# A nanobody against the helix and strands of endonuclease YncB

A leucine on one helix of the target lies where CDR1, CDR2 and CDR3 of the starting nanobody converge. The target is endonuclease YncB, a thermonuclease family protein from the Rhizobium/Agrobacterium group, and the binder is a VHH of 116 residues. All structures and binding effects described here are predicted rather than measured.

Target sequence: MDGQKIRIADIDTPEVGEPKCSSELALGNRATDRMLELINEGPFEIKAWPGRDADRYGRKLRVLIRDGPSLGDILVSEGLARTWSGRREPWC

Starting binder: EVQLVESGGGLVQAGGSLRLSCAASGSISGIQSIGWYRQAPGKQRVVVASIYRSRDITYSNSVKGRFTISRDNAKNTVYLQMNSLKPEDTAVYYCWLMRSRIEFYWGQGTQVTVSS

Predicted structure:
């Protein structure tokens, strides 16, 4: 039962599957590359998002934590993601 | 939906070797990365090896030179060859996969125990 589908819940990232424009695709690829780099740099914790456990698609809502800040906060500070506001905003 | 099944864990003496396997099935299009992480009791999760976009391979410093990740595309299977095992390698090893929109999947894990 350990196979889990996870969504990083504290941020919104550009779409790479069906982007609305080329700049959204490019930024989404950079965000993906950066998240992988951060995950590979060292240990992290996975914590439940305080809002709820899963979304309507069954994805577990989680936050990746390293030494206090989330990895999502790092992406936001680098312009690769936005803090989740309760709704998805257009990227272009 | 993606399903990941790990196998190959067990008990081995220090200096020994194990080969872990991870079979992937389901909707595997759009894979950005696949690899292995481990978690020892009371410790955080650490990625030990990953393959990015079917090309770029990364190892943690603690396993570099001892572990080798490889992929058999015909079988949709990823392997972790672990040589020169040490007691500090004792952990549950999970296969993991990242897709578009930073979506993660991981399997049930396989226990590796290295006795001194």
């Amino acid at each position: 039962m350990d196979g889990q589908k996870i969504r990083i819940a504290d941020i919104d990232t550009p779409e790479v599957g069906e982007p609305k424009c080329s700049s959204e695709l490019a930024l989404g690829n950079r965000a993906t590359d950066r998240m992988l780099e951060l995950i590979n740099e060292g240990p992290f914790e996975i914590k439940a998002w305080p809002g709820r456990d899963a979304d309507r698609y069954g994805r577990k809502l989680r936050v990746l934590i390293r030494d206090g800040p989330s990895l999502g906060d790092i992406l936001v500070s680098e312009g690769l993601a936005r803090t989740w506001s309760g709704r998805r905003e257009p990227w272009c | 939906e993606v399903q990941l099944v790990e196998s190959g864990g067990g008990l081995v003496q220090a200096g020994g070797s194990l080969r872990l396997s991870c079979a992937a099935s389901g909707s595997i299009s759009g894979i950005q990365s696949i690899g292995w992480y481990r978690q020892a009791p009371g410790k955080q999760r650490v990625v030990v090896a990953s393959i990015y976009r079917s090309r770029d391979i990364t190892y943690s410093n603690s396993v570099k030179g001892r572990f080798t990740i490889s992929r058999d595309n015909a079988k949709n299977t990823v392997y972790l060859q672990m040589n020169s095992l040490k007691p500090e390698d004792t952990a549950v090893y999970y296969c993991w996969l990242m897709r578009s929109r930073i979506e993660f999947y991981w399997g049930q894990g396989t226990q590796v125990t290295v006795s001194s």

Numbering runs sequentially along each chain and follows no antibody scheme. The leucine is target L36, and it shares its helix with T32, M35, I39 and N40. Beside the helix, binder F104 and W106 make backbone hydrogen bonds with target I6 and Q4, while binder framework residue R45 pairs with target F44.

Each round makes one or two swaps in the template, meaning the best binder so far. Swaps always name binder positions.

## Where CDR3 meets strand and helix

Round 1 tries F104K. The phenylalanine pairs its backbone with target I6 and rests against target I8, I39 and L64. Should this swap be made, recognition of the target is predicted to deteriorate sharply. The variant cannot be placed reliably on the target, probably because a charged amine is costly to bury among aliphatic side chains.

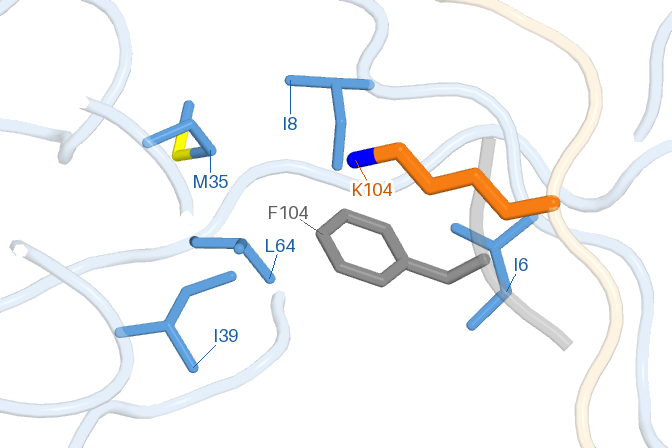
F104K, with the old side chain in gray, the new one in orange, and target I6, I8, M35, I39 and L64 in blue. Only one of the repeated predictions is pictured each time, with dashes for its possible hydrogen bonds; the discussion ignores those that don't recur across predictions.

Round 2 combines I102G with F104E, replacing an isoleucine that touches target M35 along with the same phenylalanine. With the template as the baseline, the pair greatly lowers predicted affinity. Again no dependable binding mode emerges. A buried carboxylate and a flexible glycine could both contribute, and their effects cannot be separated.

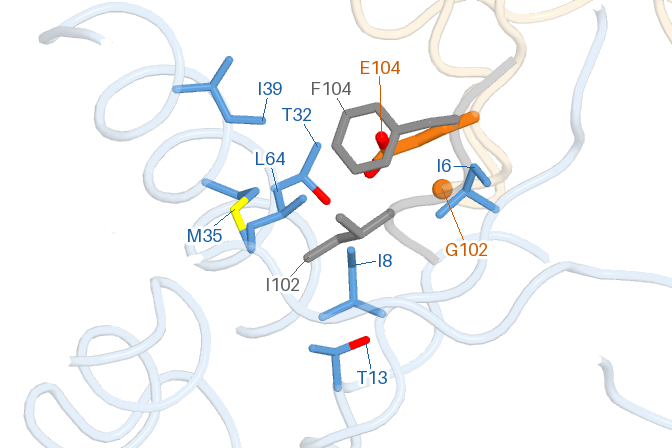
I102G and F104E, laid onto the earlier design's pose, near target I6, I8, M35, I39 and L64.

Round 3 makes E103Y, where the glutamate only grazes target K5, I6 and R59. The variant's predicted engagement with the target remains about steady. The tyrosine lies against target K5, R7 and R59 and hydrogen bonds to R59, so added contacts need not bring a gain. The starting design remains the template.

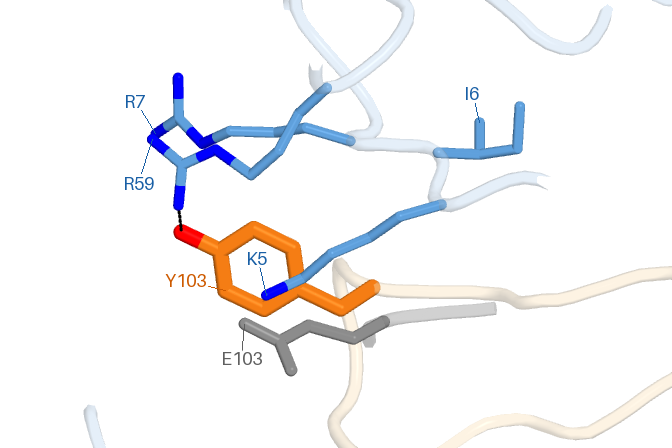
E103Y beside target K5, I6, R7 and R59.

Round 4 pairs T58V in CDR2 with I102Y in CDR3. The threonine touches target N40, and the isoleucine target M35. Against the template, the pair wins on predicted binding, and both swaps are carried forward.

Binder V58 still touches target N40. Binder Y102 pairs its backbone with target I8, contacts target I8, I11, T13, T32 and M35, and hydrogen bonds to the helix backbone at A31 and T32. Meanwhile binder Y52 moves its hydrogen bond from target D33 to N40. The tyrosine's bridge between strand and helix is a plausible source of the gain, but this round isolates neither swap.

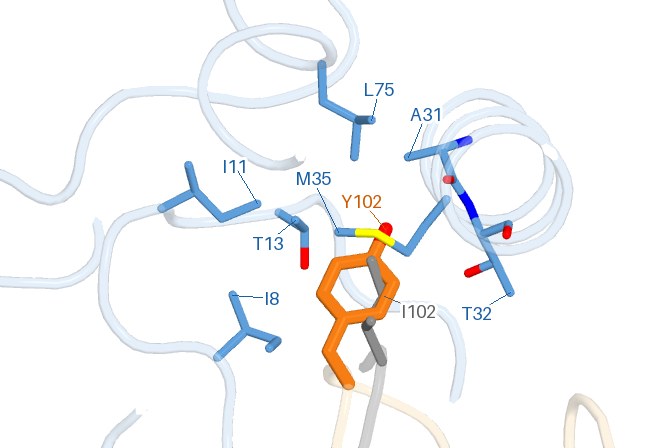
I102Y among target I8, I11, T13, A31, T32 and M35.

## Around target T32 and I8

Round 5 tests Q32L in CDR1, where the glutamine leans on target T32. Should leucine take its place, recognition is expected to deteriorate. The leucine still reaches T32, and binder R101 gains hydrogen bonds to target T13 and P14, but binder S33 and V58 leave target L36 and N40. The branched side chain may shift how the binder sits along the helix.

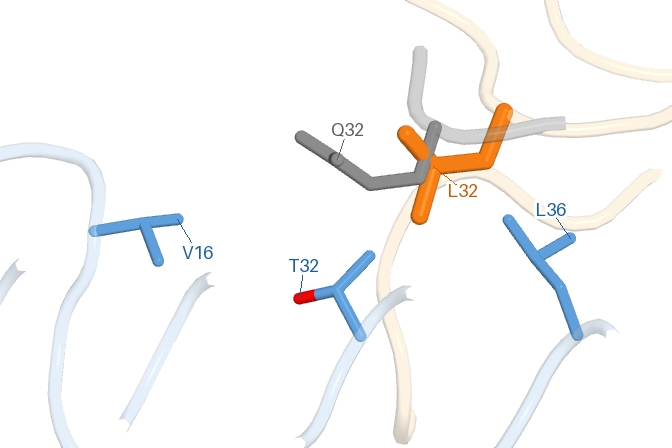
Q32L near target V16, T32 and L36.

Round 6 makes Y102W, replacing the tyrosine that links target I8 to the helix backbone. With the template as the baseline, the swap lowers computed affinity. Tryptophan touches target T13, A31, T32, M35 and L75, but makes neither the backbone pairing with I8 nor the hydrogen bonds to the helix. The larger ring apparently fits only by giving up that polar anchoring.

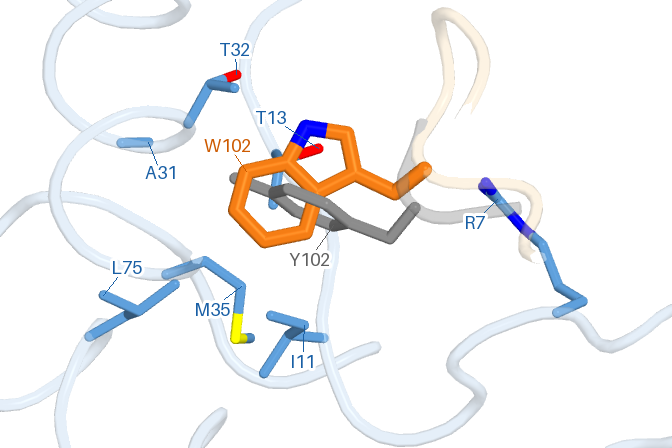
Y102W with target T13, A31, T32, M35 and L75.

Round 7 tries F104Y. In this template the phenylalanine sits against target I6, I8 and I39. The variant's engagement with the target is predicted to fade, and its position on the target becomes uncertain. Only a hydroxyl has been added, which suggests that this hydrophobic patch lacks either room or a hydrogen bond partner for it.

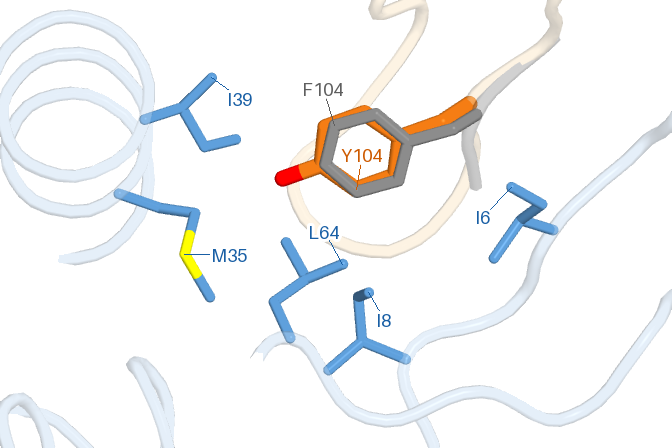
F104Y facing target I6, I8, M35, I39 and L64.

Round 8 makes Y102A, at the ring that contacts target I11, T13, T32 and M35. Against the template, the swap loses on predicted binding. Alanine keeps the backbone pairing and contact with target I8 but reaches nothing else. The pairing alone therefore seems insufficient to account for what tyrosine contributes.

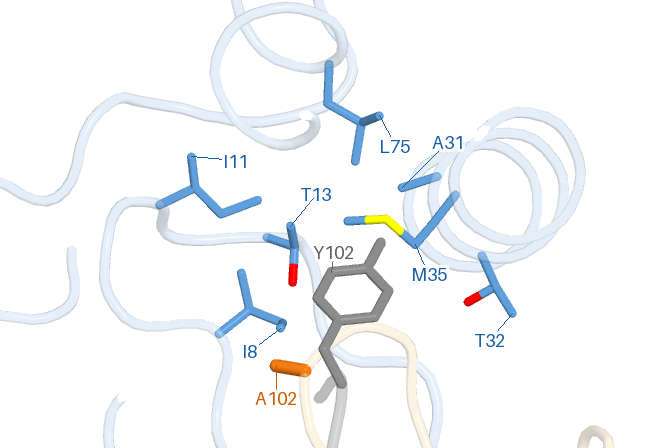
Y102A among target I8, I11, T13, A31, T32 and M35.

Round 9 tests R101I. The arginine forms a salt bridge with target E15 but also lies near the like charges of target R7 and R88. Should this swap be made, recognition is expected to continue much as before. Isoleucine settles against target T13, A31, T32 and M35, while binder Y102 trades its hydrogen bonds to the helix for bonds to target T13. The two binder residues may be competing for one surface, with gains and losses cancelling. The template keeps arginine.

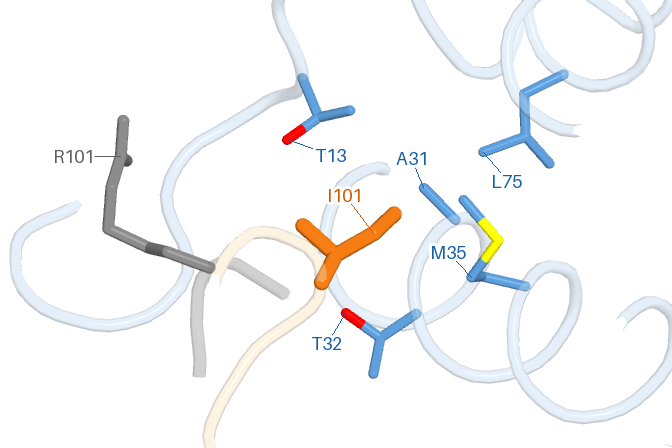
R101I, with the old binder laid onto the new pose, near target T13, A31, T32 and M35.

Round 10 makes Y102S, exchanging the tyrosine that bonds to target A31 and T32 for another hydroxyl-bearing residue. Relative to the template, the swap lowers predicted affinity. Like alanine, serine retains only the pairing and contact with target I8. A hydroxyl presumably helps here only when a ring carries it across to the helix.

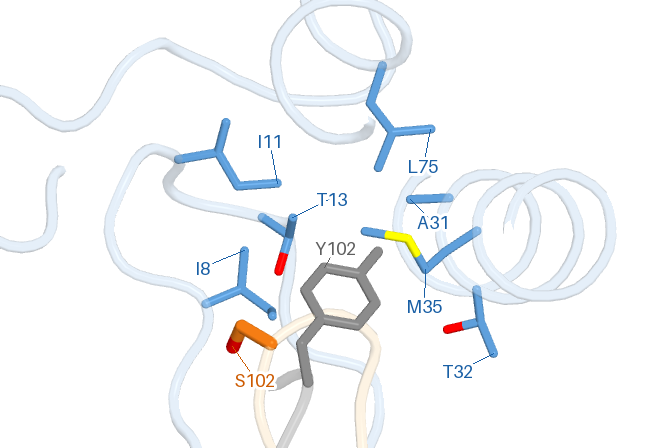
Y102S beside target I8, T13, A31, T32 and M35.

## The flanks of CDR3

Round 11 tries M98F, where the methionine rests on target L36. The variant's engagement with the target is predicted to intensify, and it becomes the template. Phenylalanine touches the same leucine. Binder R101 gains a backbone hydrogen bond to target R7 and draws away from E15, and binder Y102 loses its packing contact with target T32. A rigid, flat ring may cover the helix better than a flexible thioether, though the contacts alone do not establish this.

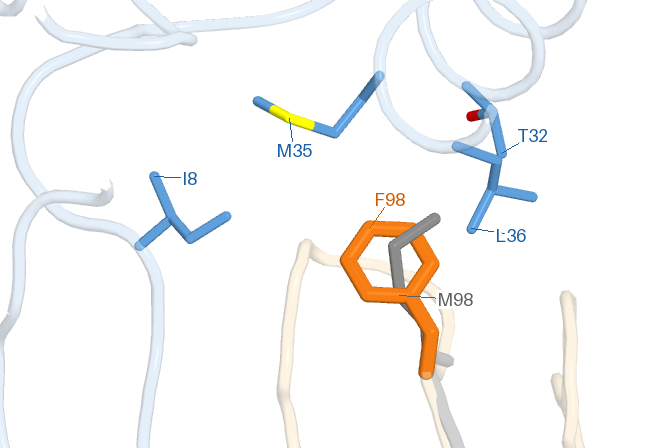
M98F with target I8, T32, M35 and L36.

Round 12 combines R101W and Y105E. The arginine bonds through its backbone to target R7, and the tyrosine lies along target K5. Against the template, the pair loses on modelled binding. Binder E105 still touches K5, while W101 spreads over target I8, I11, D12, T13, A31, T32 and M35. Binder Y102 gives up contacts with target I8, T13 and A31 and turns toward R7 and E15. Displacement of that tyrosine could explain the loss, although neither swap is tested alone.

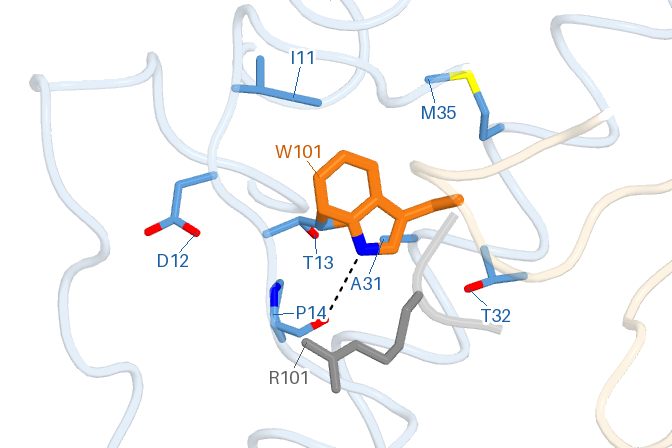
R101W, with the old binder laid onto the new pose, among target I11, D12, T13, P14, A31, T32 and M35.

Round 13 makes Y105T, again at the tyrosine beside target K5. Should threonine replace it, predicted recognition continues essentially unaltered. Threonine only brushes target Q4 and K5, so the ring's contact with the lysine appears to be worth little. The swap is not carried forward.

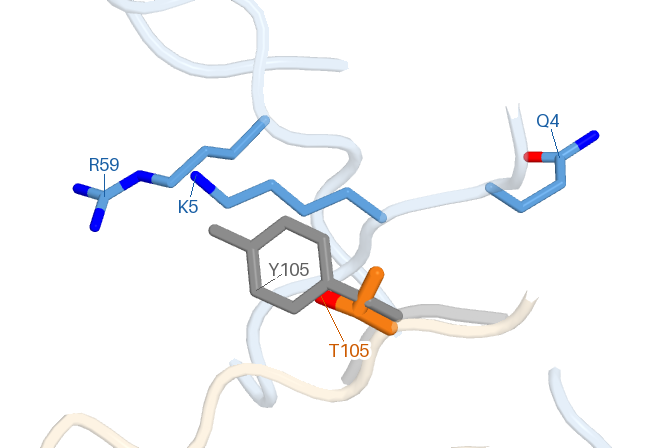
Y105T near target Q4, K5 and R59.

## The helix face at target L36

Round 14 tests S33K in CDR1, where the serine sits against target L36. With the template as the baseline, the swap steeply lowers predicted affinity. No trustworthy arrangement of the complex results. A long, charged side chain probably cannot be accommodated so close to the hydrophobic face of the helix.

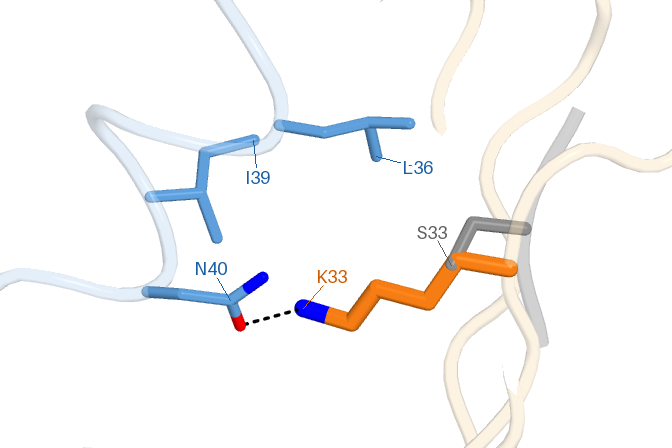
S33K facing target L36, I39 and N40.

Round 15 makes F98I, replacing the ring that lies on target L36. The variant's predicted engagement with the target fades severely. Isoleucine still touches L36, but binder Y102 loses its backbone pairing with target I8. Hydrophobicity alone seems not to be enough, and branching next to the backbone may push CDR3 out of its pairing geometry.

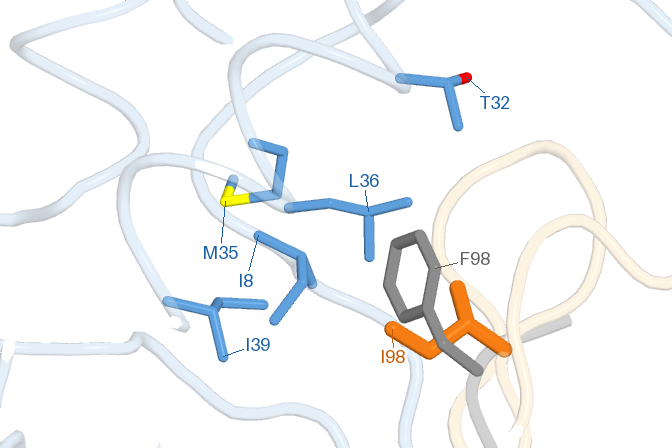
F98I with target I8, T32, M35, L36 and I39.

Round 16 tries Y52G in CDR2. This tyrosine covers target L36 and hydrogen bonds to target N40. Against the template, the swap loses on computed binding. Glycine makes no lasting contact with the target, and a salt bridge gained between binder R53 and target D33 apparently does not repay the loss of ring and hydroxyl.

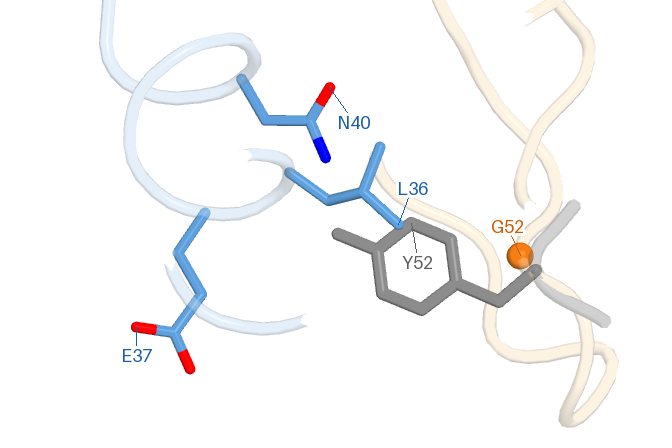
Y52G beside target L36, E37 and N40.

## The aliphatic patch and the CDR1 edge

Round 17 makes F104L. The phenylalanine now contacts target I6, I39 and L64, with its backbone paired to I6. Should this swap be made, recognition is predicted to improve, and the variant becomes the template. Leucine keeps the pairing and nestles against target I6 and I8, while binder F98 gains contact with target I39. Unlike lysine, glutamate or tyrosine, leucine brings no polar group to the patch, and its smaller size may let the ring at 98 settle closer.

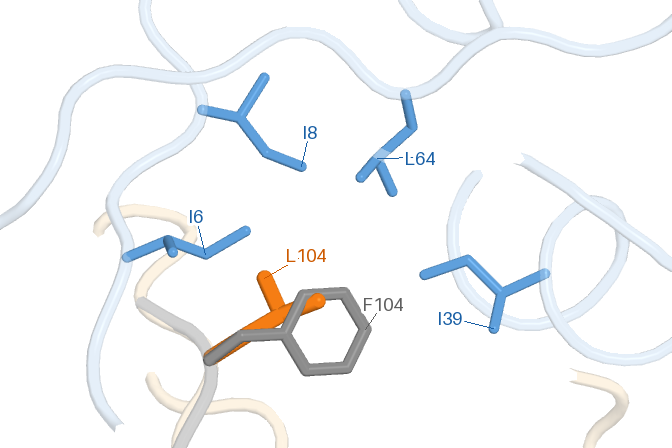
F104L among target I6, I8, I39 and L64.

Round 18 tests S33A, at the serine touching target L36. The swap keeps predicted affinity near the template's baseline and is not adopted. Alanine holds the same contact, while binder W96 shifts from target I39 to L36 and binder L104 leaves target I8. Taken with the lysine result, this suggests that small size matters more at 33 than the hydroxyl does.

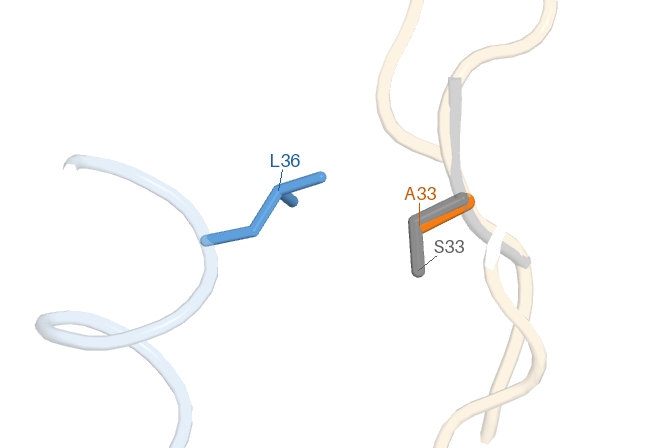
S33A next to target L36.

Round 19 makes Q32N, at the glutamine resting on target T32. The variant's engagement with the target is expected to fade. Asparagine touches the same threonine and no other contact changes, so the contacts leave this loss unexplained.

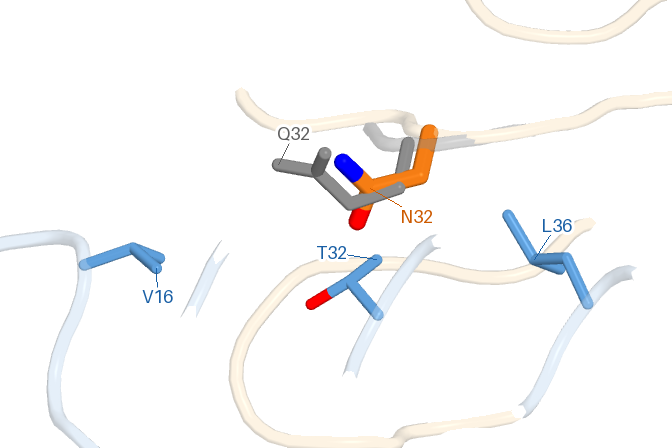
Q32N near target V16, T32 and L36.

## The assembled interface

The best design is the template from round 17, carrying T58V, M98F, I102Y and F104L. Its predicted binding is far better than that of the starting nanobody, and its interface is modelled with confidence.

Final binder: EVQLVESGGGLVQAGGSLRLSCAASGSISGIQSIGWYRQAPGKQRVVVASIYRSRDIVYSNSVKGRFTISRDNAKNTVYLQMNSLKPEDTAVYYCWLFRSRYELYWGQGTQVTVSS

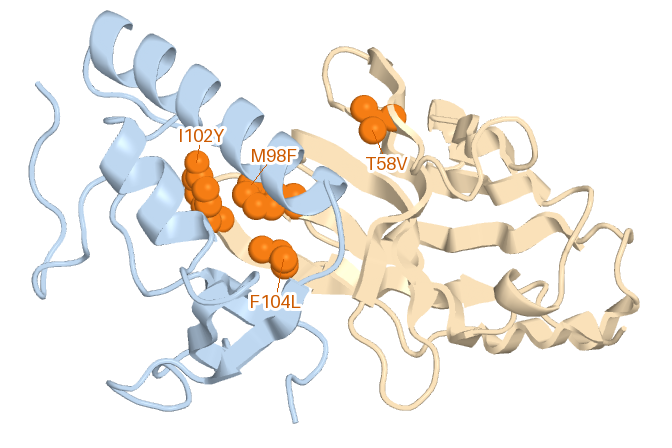
The whole final complex, with the target in pale blue, the binder in pale orange and the side chains that differ from the start as orange spheres.

## What YncB asks of a binder

The predictions favor a binder whose backbone runs alongside the target's strand, with binder positions 102, 104 and 106 hydrogen bonded to target I8, I6 and Q4. Among the residues tried, position 102 prefers tyrosine, which also reaches the helix backbone at target A31 and T32. Position 104 needs a nonpolar side chain, with leucine ahead of phenylalanine.

Around target L36, they favor phenylalanine at binder position 98, tyrosine at 52 and a small residue at 33. Glutamine at 32 is preferred to leucine or asparagine, for unclear reasons. Binder Q44, R45 and V46 add contacts along target P43 to I46, though no swap tests them. Binder positions 101, 103 and 105 each tolerate a substitution without predicted gain, and the separate value of V58 is unknown.

The predictions argue against a charge or hydroxyl at 104, lysine at 33, isoleucine at 98, glycine at 52, and a smaller or bulkier replacement for the tyrosine at 102. More tentatively, they warn against a large aromatic at 101 that takes over that tyrosine's place between strand and helix.